Researcher: The target is a plasmid stabilization protein from the Chryseobacterium group, or possibly one domain of it. What is the site like?

Modeller: It spans strands and loops, with aromatic and aliphatic side chains bordered by lysines. The structures are computed, and every effect on binding comes from calculation rather than experiment.

Researcher: The target sequence is: MAFKIIISDEAKADLEHSYLYYKTKVNKKIADNFFKDFKSSLNTISKNPYFKIWFEDFHGKLMKKYPFLIFYTIDKNAGIIVVSRVFHTSKNPEKYP

The binder is a nanobody, numbered sequentially rather than by an antibody scheme. It starts as: DVQLVESGGGLVHPGGSLRLSCAASGRVLGIYIMGWFRQAPGKDREFVAAILLNIGFTYYADSVQGRFTISRDNDKNSVYLQMNSLKPEDTAVYYCAAQIARREDGEYEDFEYWGRGTQVTVSS

This is the structural model for those sequences.
Amino acid sequence: MAFKIIISDEAKADLEHSYLYYKTKVNKKIADNFFKDFKSSLNTISKNPYFKIWFEDFHGKLMKKYPFLIFYTIDKNAGIIVVSRVFHTSKNPEKYP
Amino acid sequence: DVQLVESGGGLVHPGGSLRLSCAASGRVLGIYIMGWFRQAPGKDREFVAAILLNIGFTYYADSVQGRFTISRDNDKNSVYLQMNSLKPEDTAVYYCAAQIARREDGEYEDFEYWGRGTQVTVSS
Repeated sequence: MAFKIIISDEAKADLEHSYLYYKTKVNKKIADNFFKDFKSSLNTISKNPYFKIWFEDFHGKLMKKYPFLIFYTIDKNAGIIVVSRVFHTSKNPEKYP
Repeated sequence: DVQLVESGGGLVHPGGSLRLSCAASGRVLGIYIMGWFRQAPGKDREFVAAILLNIGFTYYADSVQGRFTISRDNDKNSVYLQMNSLKPEDTAVYYCAAQIARREDGEYEDFEYWGRGTQVTVSS
């Protein structure tokens, strides 16, 4: 059963910031591939959102091609996943590769 | 290729306090969460606390909420667990853990590292 995905305003801002970073610091192709990786990861999450890193209450999915974590919450009863943040895994994100 | 070293364990009376430290060394680039688990004799290892290193969000097991505080020092690649109002039920070996995003063969994968543990004993 696939969940409906809602992207929060905070997550939209995270995505825009990271997209513009790649577009301006590298090129449009790399930025477009960032969005492609994100959308592929959302498809995986919608099909099985219970990926476990350490414990049940942490809902994060690592993207495959870019070092970002998709942070989300699950409303089982509504069948809805809310993507709350999308952030770089580095503790110093200004030093992106 | 990452080492996690815990310290600060010991023996303390009920109601007392201890501060655990965990320092990460080696190939530490890409660590994004660090935290603590514990294992009492005859029991399964259980989650205690975690912190997202990049944004500082914290998570706690219900049994320690309000008594334990996790914090970080990103410059030292370290996390700390302040344990207050200790109870005999908190007696366990406490393990530091880290989750690392590292690129392998063109894709980022999750890797998990654990320390050797430090003993905490709360006894009258």

How do they meet?

Modeller: Binder Ile33, Phe37, Ala50, Ala97 and Gln99 surround target Trp54. The binder's CDR2 loop covers target Phe55, Phe58 and Phe87, while its CDR3 lies along target Leu62 and Lys64 to Pro67. Each trial mutates the best binder so far, which we call the reference.

Researcher: The first trial puts arginine in place of Asn54, lysine in place of Gln99 and isoleucine in place of Glu104. Does that help, hurt or do neither?

Modeller: It is predicted to help, and this becomes the reference. In CDR2, Arg54 keeps asparagine's contact with target Phe87 and its hydrogen bond to the Ser90 backbone, trading a bond to His88 for packing on His88, Pro93 and Tyr96. In CDR3, Lys99 loses a hydrogen bond to target Trp54 but packs on it and Ile53. Position 104 makes no lasting contact either way. Longer reach may help, but no mutation can take sole credit.

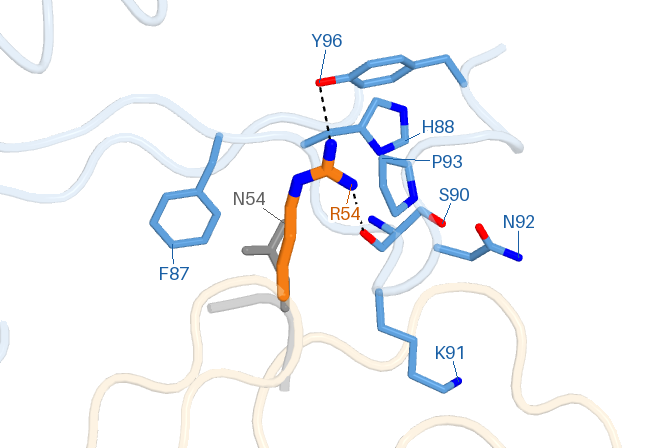
Arginine in place of Asn54 near target Phe87, His88, Ser90, Pro93 and Tyr96, with the old side chain gray, the new orange and the target blue. Dashes in these pictures mark polar contacts in a single prediction; only those that persist from model to model count as bonds in the text.

Researcher: How does aspartate in place of Ile33 affect the bound state?

Modeller: It is predicted to be strongly destabilised. This CDR1 isoleucine rests against target Trp54 and Phe58, and with aspartate no reliable pose emerges. Burying a charge among aromatic rings is probably costly.

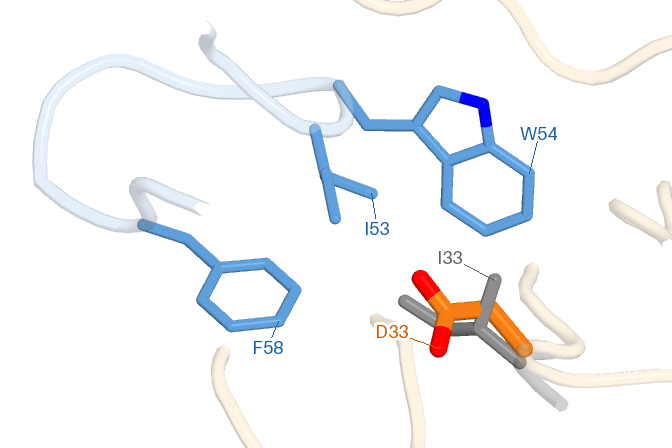
Aspartate in place of Ile33, overlaid on the reference pose near target Ile53, Trp54 and Phe58.

Researcher: True or false: phenylalanine in place of Tyr32 weakens predicted binding.

Modeller: True, and greatly. This CDR1 tyrosine sits against target Leu69 and Thr89, and the variant cannot be placed with confidence. Only a hydroxyl is removed, and the contacts don't explain why it matters.

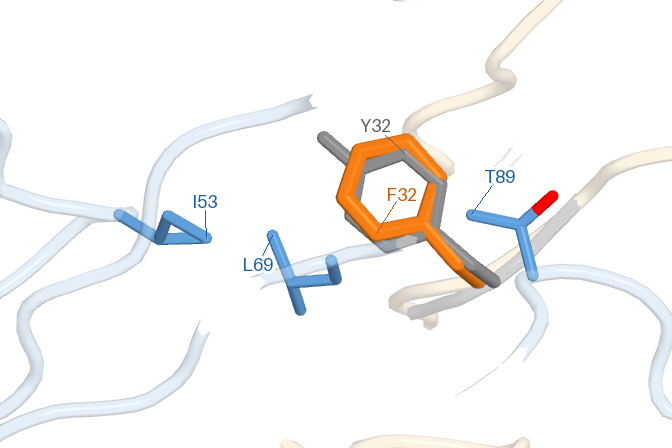
Phenylalanine in place of Tyr32, overlaid on the reference pose near target Ile53, Leu69 and Thr89.

Researcher: Summarise the effect of glutamine in place of Ile31, leucine in place of Lys99 and isoleucine in place of Asp110.

Modeller: Much reduced binding is predicted. Gln31 in CDR1 only grazes the target, as isoleucine does. Leu99 keeps target Trp54 but loses Ile53, while Ile110 in CDR3 firms up a faint contact with target Leu62. Binder Phe47 also leaves target Trp54. These modest changes don't identify a culprit.

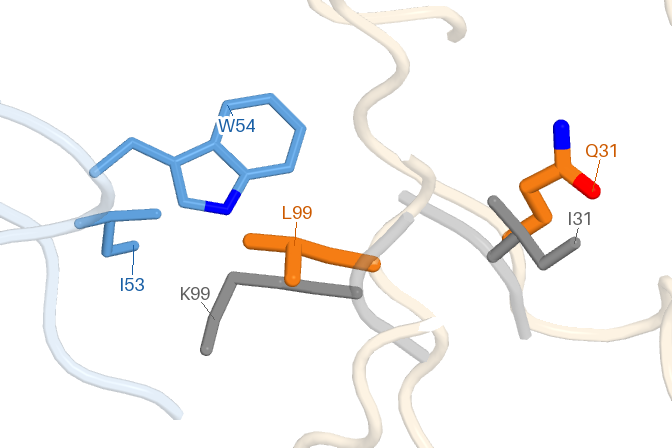
Leucine in place of Lys99 and glutamine in place of Ile31, with target Ile53 and Trp54.

Researcher: Is tryptophan in place of Leu52 favourable or unfavourable?

Modeller: Unfavourable, by prediction. This CDR2 leucine touches target Phe58, whereas tryptophan meets Ile53, Leu69, Phe71 and Phe87 instead. Touching more need not mean fitting better, and the rigid ring may be too bulky here.

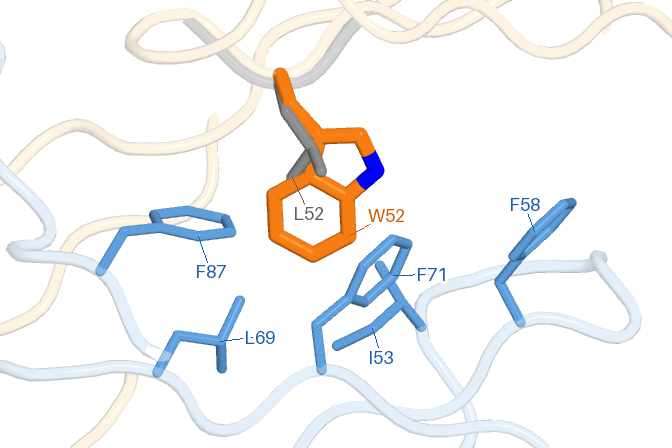
Tryptophan in place of Leu52 among target Ile53, Phe58, Leu69, Phe71 and Phe87.

Researcher: Rate tyrosine in place of Arg54, threonine in place of Ala97 and phenylalanine in place of Tyr108.

Modeller: They are predicted to hurt badly. Tyr54 touches target Ser90 and Lys91 but gives up arginine's hydrogen bond and aromatic neighbours. Thr97 stays on target Trp54. Phe108 keeps a backbone bond to target Lys64 but no longer packs on it. Binder Leu53, Asn74 and Asn77 all release target Lys91, so the cause could lie in several places.

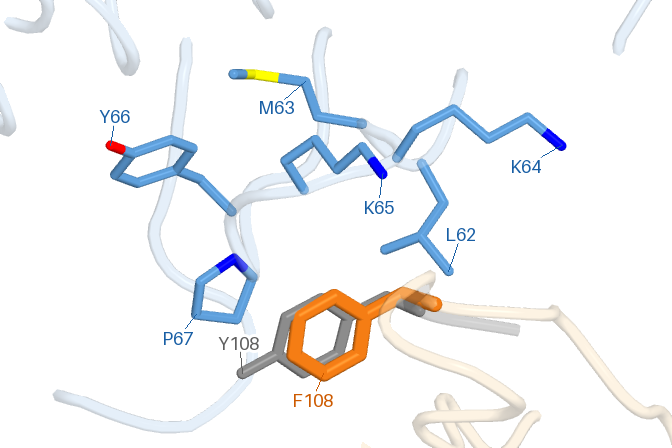
Phenylalanine in place of Tyr108 beside target Leu62 through Pro67.

Researcher: What does serine in place of Gly35 do to the bound state?

Modeller: It destabilises it in the model. Glycine, in CDR1, just brushes target Trp54. Serine makes no persistent contact, and the nanobody docks differently. Having no side chain here may leave room for the target's ring.

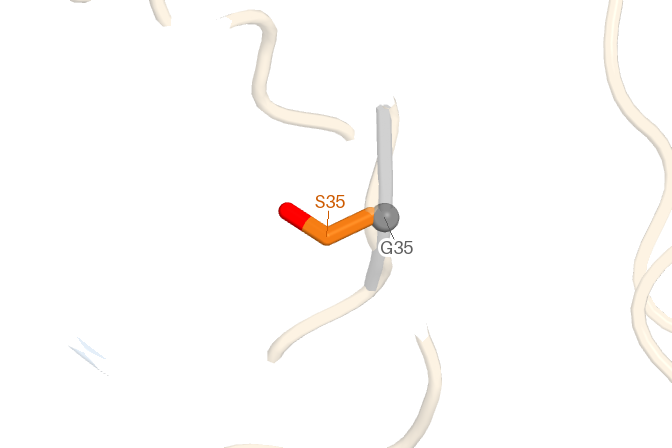
Serine in place of Gly35, with the reference overlaid on the variant's pose.

Researcher: True or false: phenylalanine in place of Tyr108, alone, is expected to bind less tightly.

Modeller: True, far less tightly, with no trustworthy pose. This CDR3 tyrosine lies against target Leu62 and Lys64 to Pro67. Its hydrogen bond to target Lys64 uses the backbone, so it doesn't explain the hydroxyl's apparent importance. This mutation could account for the earlier loss alongside Tyr54 and Thr97.

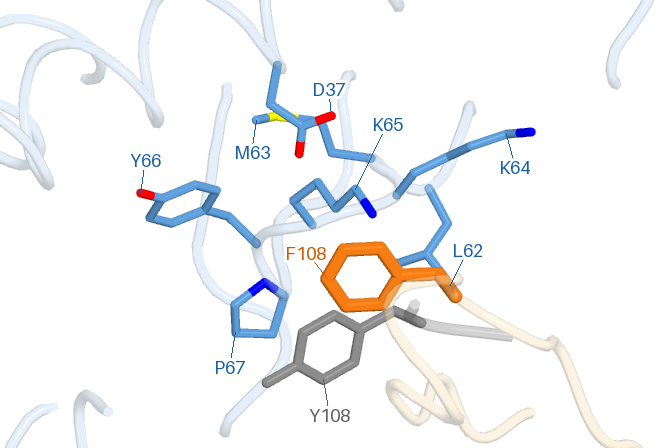
Phenylalanine in place of Tyr108, overlaid on the reference pose near target Asp37 and Leu62 through Pro67.

Researcher: What follows from isoleucine in place of Tyr32, phenylalanine in place of Leu53 and methionine in place of Ala97?

Modeller: Sharply reduced predicted binding. Ile32 keeps target Thr89 but exchanges Leu69 for Trp54. Phe53 loses target Lys91, and Met97 loses target Trp54. The pose shifts, taking binder Phe37, Phe47 and Ala50 off that tryptophan too. Methionine may crowd the pocket, though losing Tyr32 could be enough.

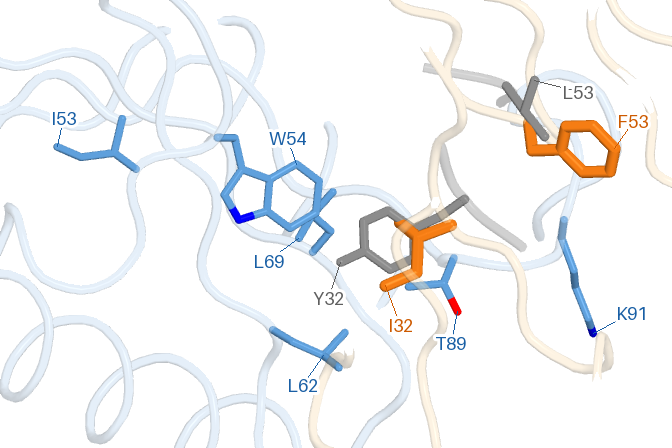
Isoleucine in place of Tyr32 and phenylalanine in place of Leu53, with target Trp54, Leu69, Thr89 and Lys91.

Researcher: Is threonine in place of Arg54 favourable or unfavourable?

Modeller: It is predicted to be unfavourable. Threonine bonds to the target's His88 backbone rather than Ser90, and loses the packing on target Phe87, His88, Pro93 and Tyr96. It is probably too short to cover that surface.

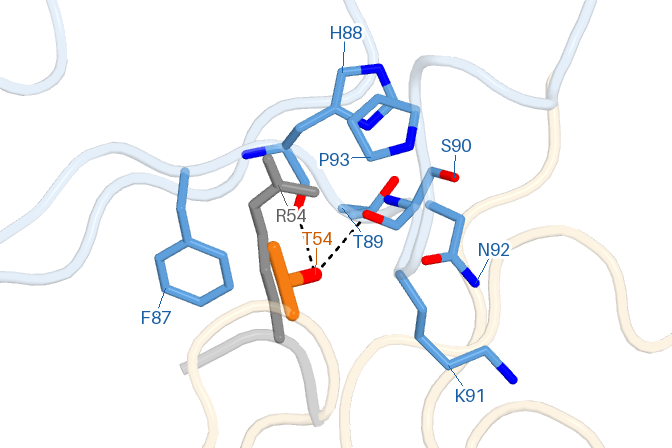
Threonine in place of Arg54 beside target Phe87 through Pro93.

Researcher: Does histidine in place of Gly35 help, hurt or do neither?

Modeller: It hurts predicted binding. Instead of skimming target Trp54, the residue packs against and hydrogen-bonds to target Asp75, in a different pose. As with serine, a side chain here seems incompatible with the original fit.

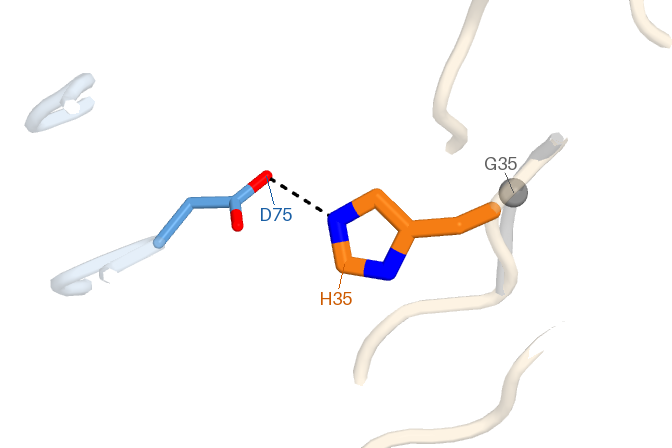
Histidine in place of Gly35 near target Asp75, with the reference overlaid on the variant's pose.

Researcher: How does the bound state respond to arginine in place of Leu52, serine in place of Lys99 and leucine in place of Asp110?

Modeller: It is heavily destabilised in the prediction, with no dependable pose. In the reference, Leu52 meets target Phe58, Lys99 meets target Ile53 and Trp54, and Asp110 grazes target Leu62. A charge among the phenylalanines is a plausible but unisolated cause.

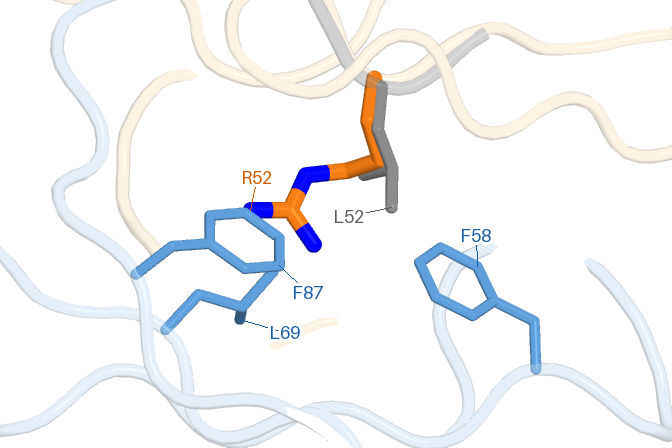
Arginine in place of Leu52, overlaid on the reference pose near target Phe58, Leu69 and Phe87.

Researcher: True or false: serine in place of Gly106 weakens computed binding.

Modeller: True, by a wide margin. This glycine only skims target Lys64 and Lys65, yet the variant finds no convincing pose. Glycine may allow a backbone turn that positions binder Tyr108.

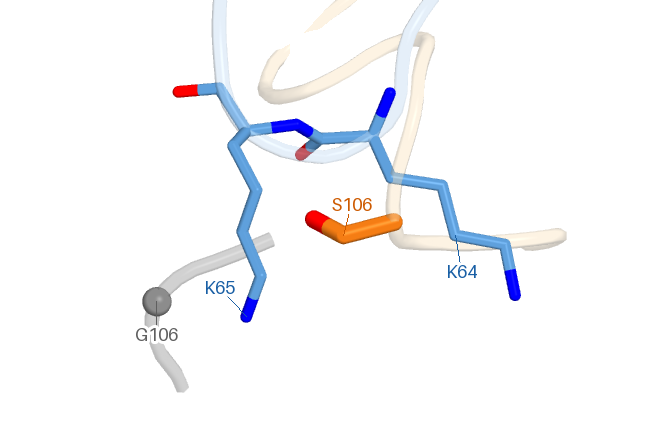
Serine in place of Gly106, overlaid on the reference pose near target Lys64 and Lys65.

Researcher: Summarise glutamate in place of Arg54, isoleucine in place of Lys99 and lysine in place of Arg103.

Modeller: Predicted binding is about the same, so the reference stays. Glu54 packs on target Phe87 and Lys91 without arginine's hydrogen bond. Ile99 keeps target Trp54 but not Ile53, and Lys103 in CDR3 newly brushes target Lys65. Elsewhere, the binder gains packing on target Phe55 and Arg85 while other contacts to Trp54 and Lys91 lapse. Changes may offset each other, but neither 54 nor 99 seems to require a positive charge.

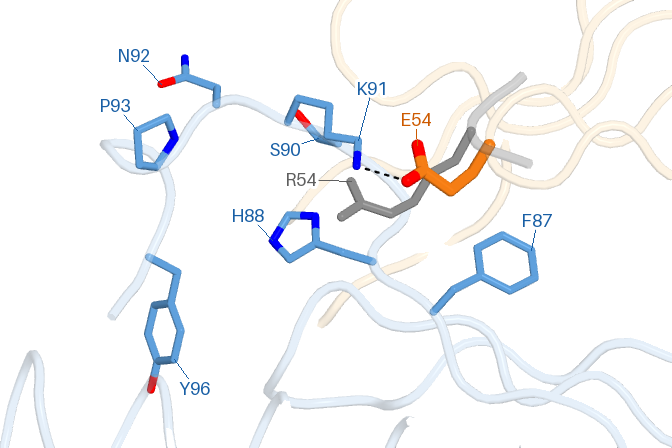
Glutamate in place of Arg54 near target Phe87, Ser90, Lys91 and Tyr96.

Researcher: Is tyrosine in place of Gly30 favourable or unfavourable?

Modeller: Neither; it looks neutral in the model and is not kept. Both residues merely graze target Thr89 from CDR1, so the ring adds little. Binder Lys99 gains a bond to the target's Ile53 backbone, while Glu112 loses one to target Trp54 and packing on target Lys91 thins.

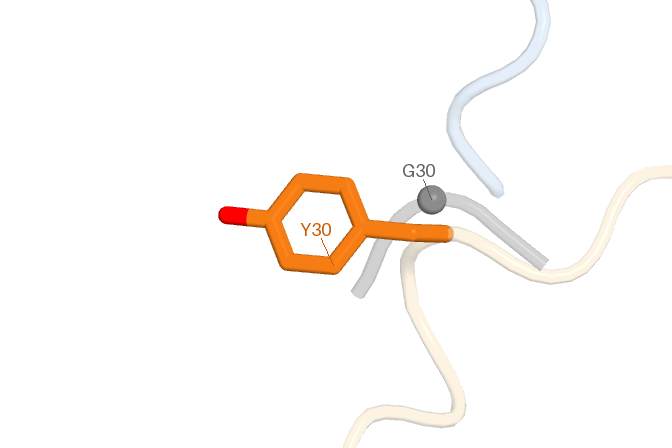
Tyrosine in place of Gly30, with no target residue close enough to draw.

Researcher: Rate proline in place of Asp110.

Modeller: It is predicted to help, and becomes the reference. Proline packs on target Leu62, which aspartate hardly reaches. Binder Tyr32 takes over from Tyr108 on that leucine, and binder Ile55 gains target Arg85, although Phe47 leaves target Trp54 and Arg54 leaves target His88. A nonpolar ring suits leucine and may stiffen CDR3. Isoleucine and leucine here appear only with other mutations, so they cannot separate those explanations.

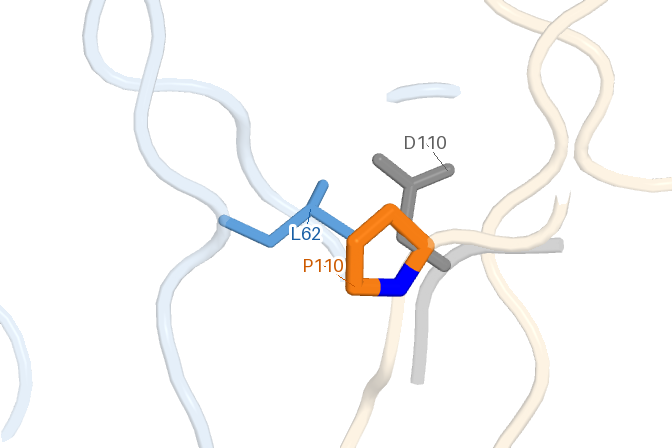
Proline in place of Asp110 beside target Leu62.

Researcher: How would you characterise the bound state with aspartate in place of Leu29, aspartate in place of Ile33 and arginine in place of Phe57?

Modeller: Greatly destabilised, by prediction. Asp29 loses a light touch on target Tyr96, and Asp33 loses target Ile53, Trp54 and Phe58. In CDR2, Arg57 meets target Trp54 instead of Phe71 as the pose shifts. Given its earlier showing alone, Asp33 may suffice to explain this.

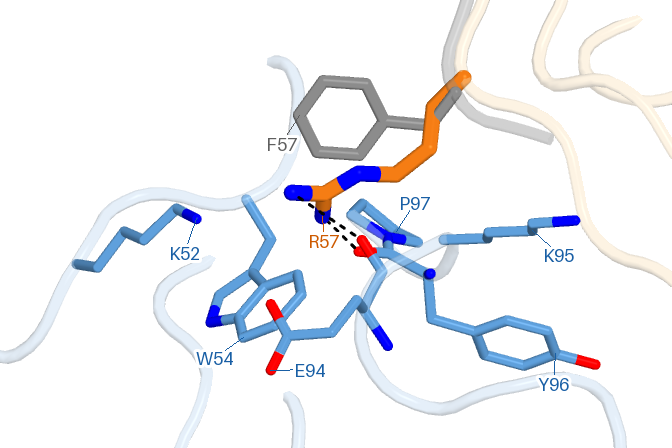
Arginine in place of Phe57 near target Lys52, Trp54 and Tyr96, with the reference overlaid on the variant's pose.

Researcher: True or false: leucine in place of Ala50, arginine in place of Lys99 and phenylalanine in place of Tyr108 weaken predicted binding.

Modeller: True, severely, and no credible pose remains. Ala50 and Lys99 both border target Trp54, where larger residues might clash. But Phe108, facing target Lys64 to Pro67, is already damaging alone, so the others cannot be judged.

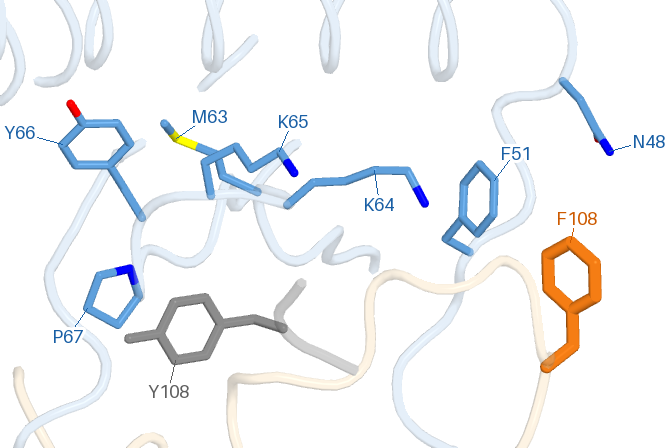
Phenylalanine in place of Tyr108, overlaid on the reference pose near target Asn48, Phe51 and Met63 through Pro67.

Researcher: What is the consequence of valine in place of Phe111?

Modeller: Enhanced predicted binding, and it is kept. Neither residue holds a contact with the target, so the effect is presumably indirect, perhaps through how CDR3 settles. Binder Phe47 regains target Trp54, and Ala50 and Phe57 gain target Phe55. Meanwhile binder Ile33 and Leu52 leave target Phe58, and Lys99 leaves target Ile53.

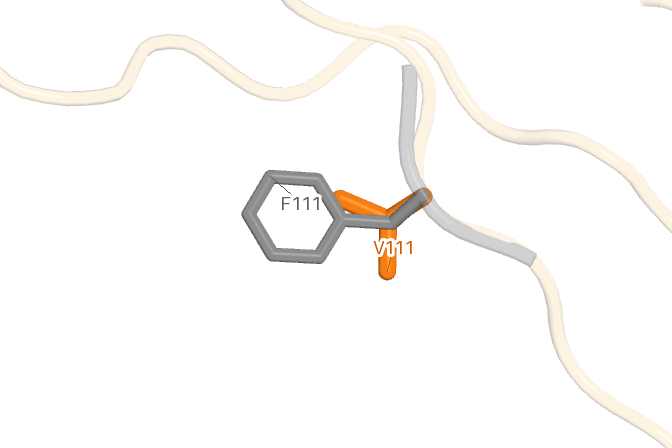
Valine in place of Phe111, with no target residue close enough to draw.

Researcher: Which design is best overall?

Modeller: That one, carrying Arg54, Lys99, Ile104, Pro110 and Val111. Its interface is confidently modelled, and it is predicted to bind far better than the start.

Its sequence is: DVQLVESGGGLVHPGGSLRLSCAASGRVLGIYIMGWFRQAPGKDREFVAAILLRIGFTYYADSVQGRFTISRDNDKNSVYLQMNSLKPEDTAVYYCAAKIARRIDGEYEPVEYWGRGTQVTVSS

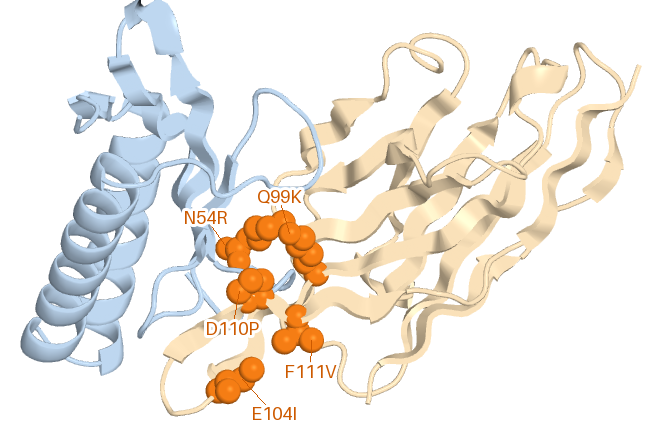
The final complex, with the target pale blue, the binder pale orange and side chains that differ from the start as orange spheres.

Researcher: What does this target want from a binder?

Modeller: The predictions favor a snug, largely nonpolar pocket for target Trp54, lined by binder Ile33, Phe37, Phe47, Ala50, Ala97 and Lys99, with Gly35 leaving room. Binder Leu52, Ile55, Phe57 and Tyr59 cover the target's phenylalanines. At binder position 54, they favor a long side chain reaching target Phe87 and its adjoining loop, as arginine does. They also favor tyrosine at 32 and 108, glycine at 106, proline at 110 against target Leu62, and valine over phenylalanine at 111.

They argue against aspartate at 33, a side chain at 35 or 106, tryptophan at 52, threonine at 54, and removing the hydroxyl from Tyr32 or Tyr108.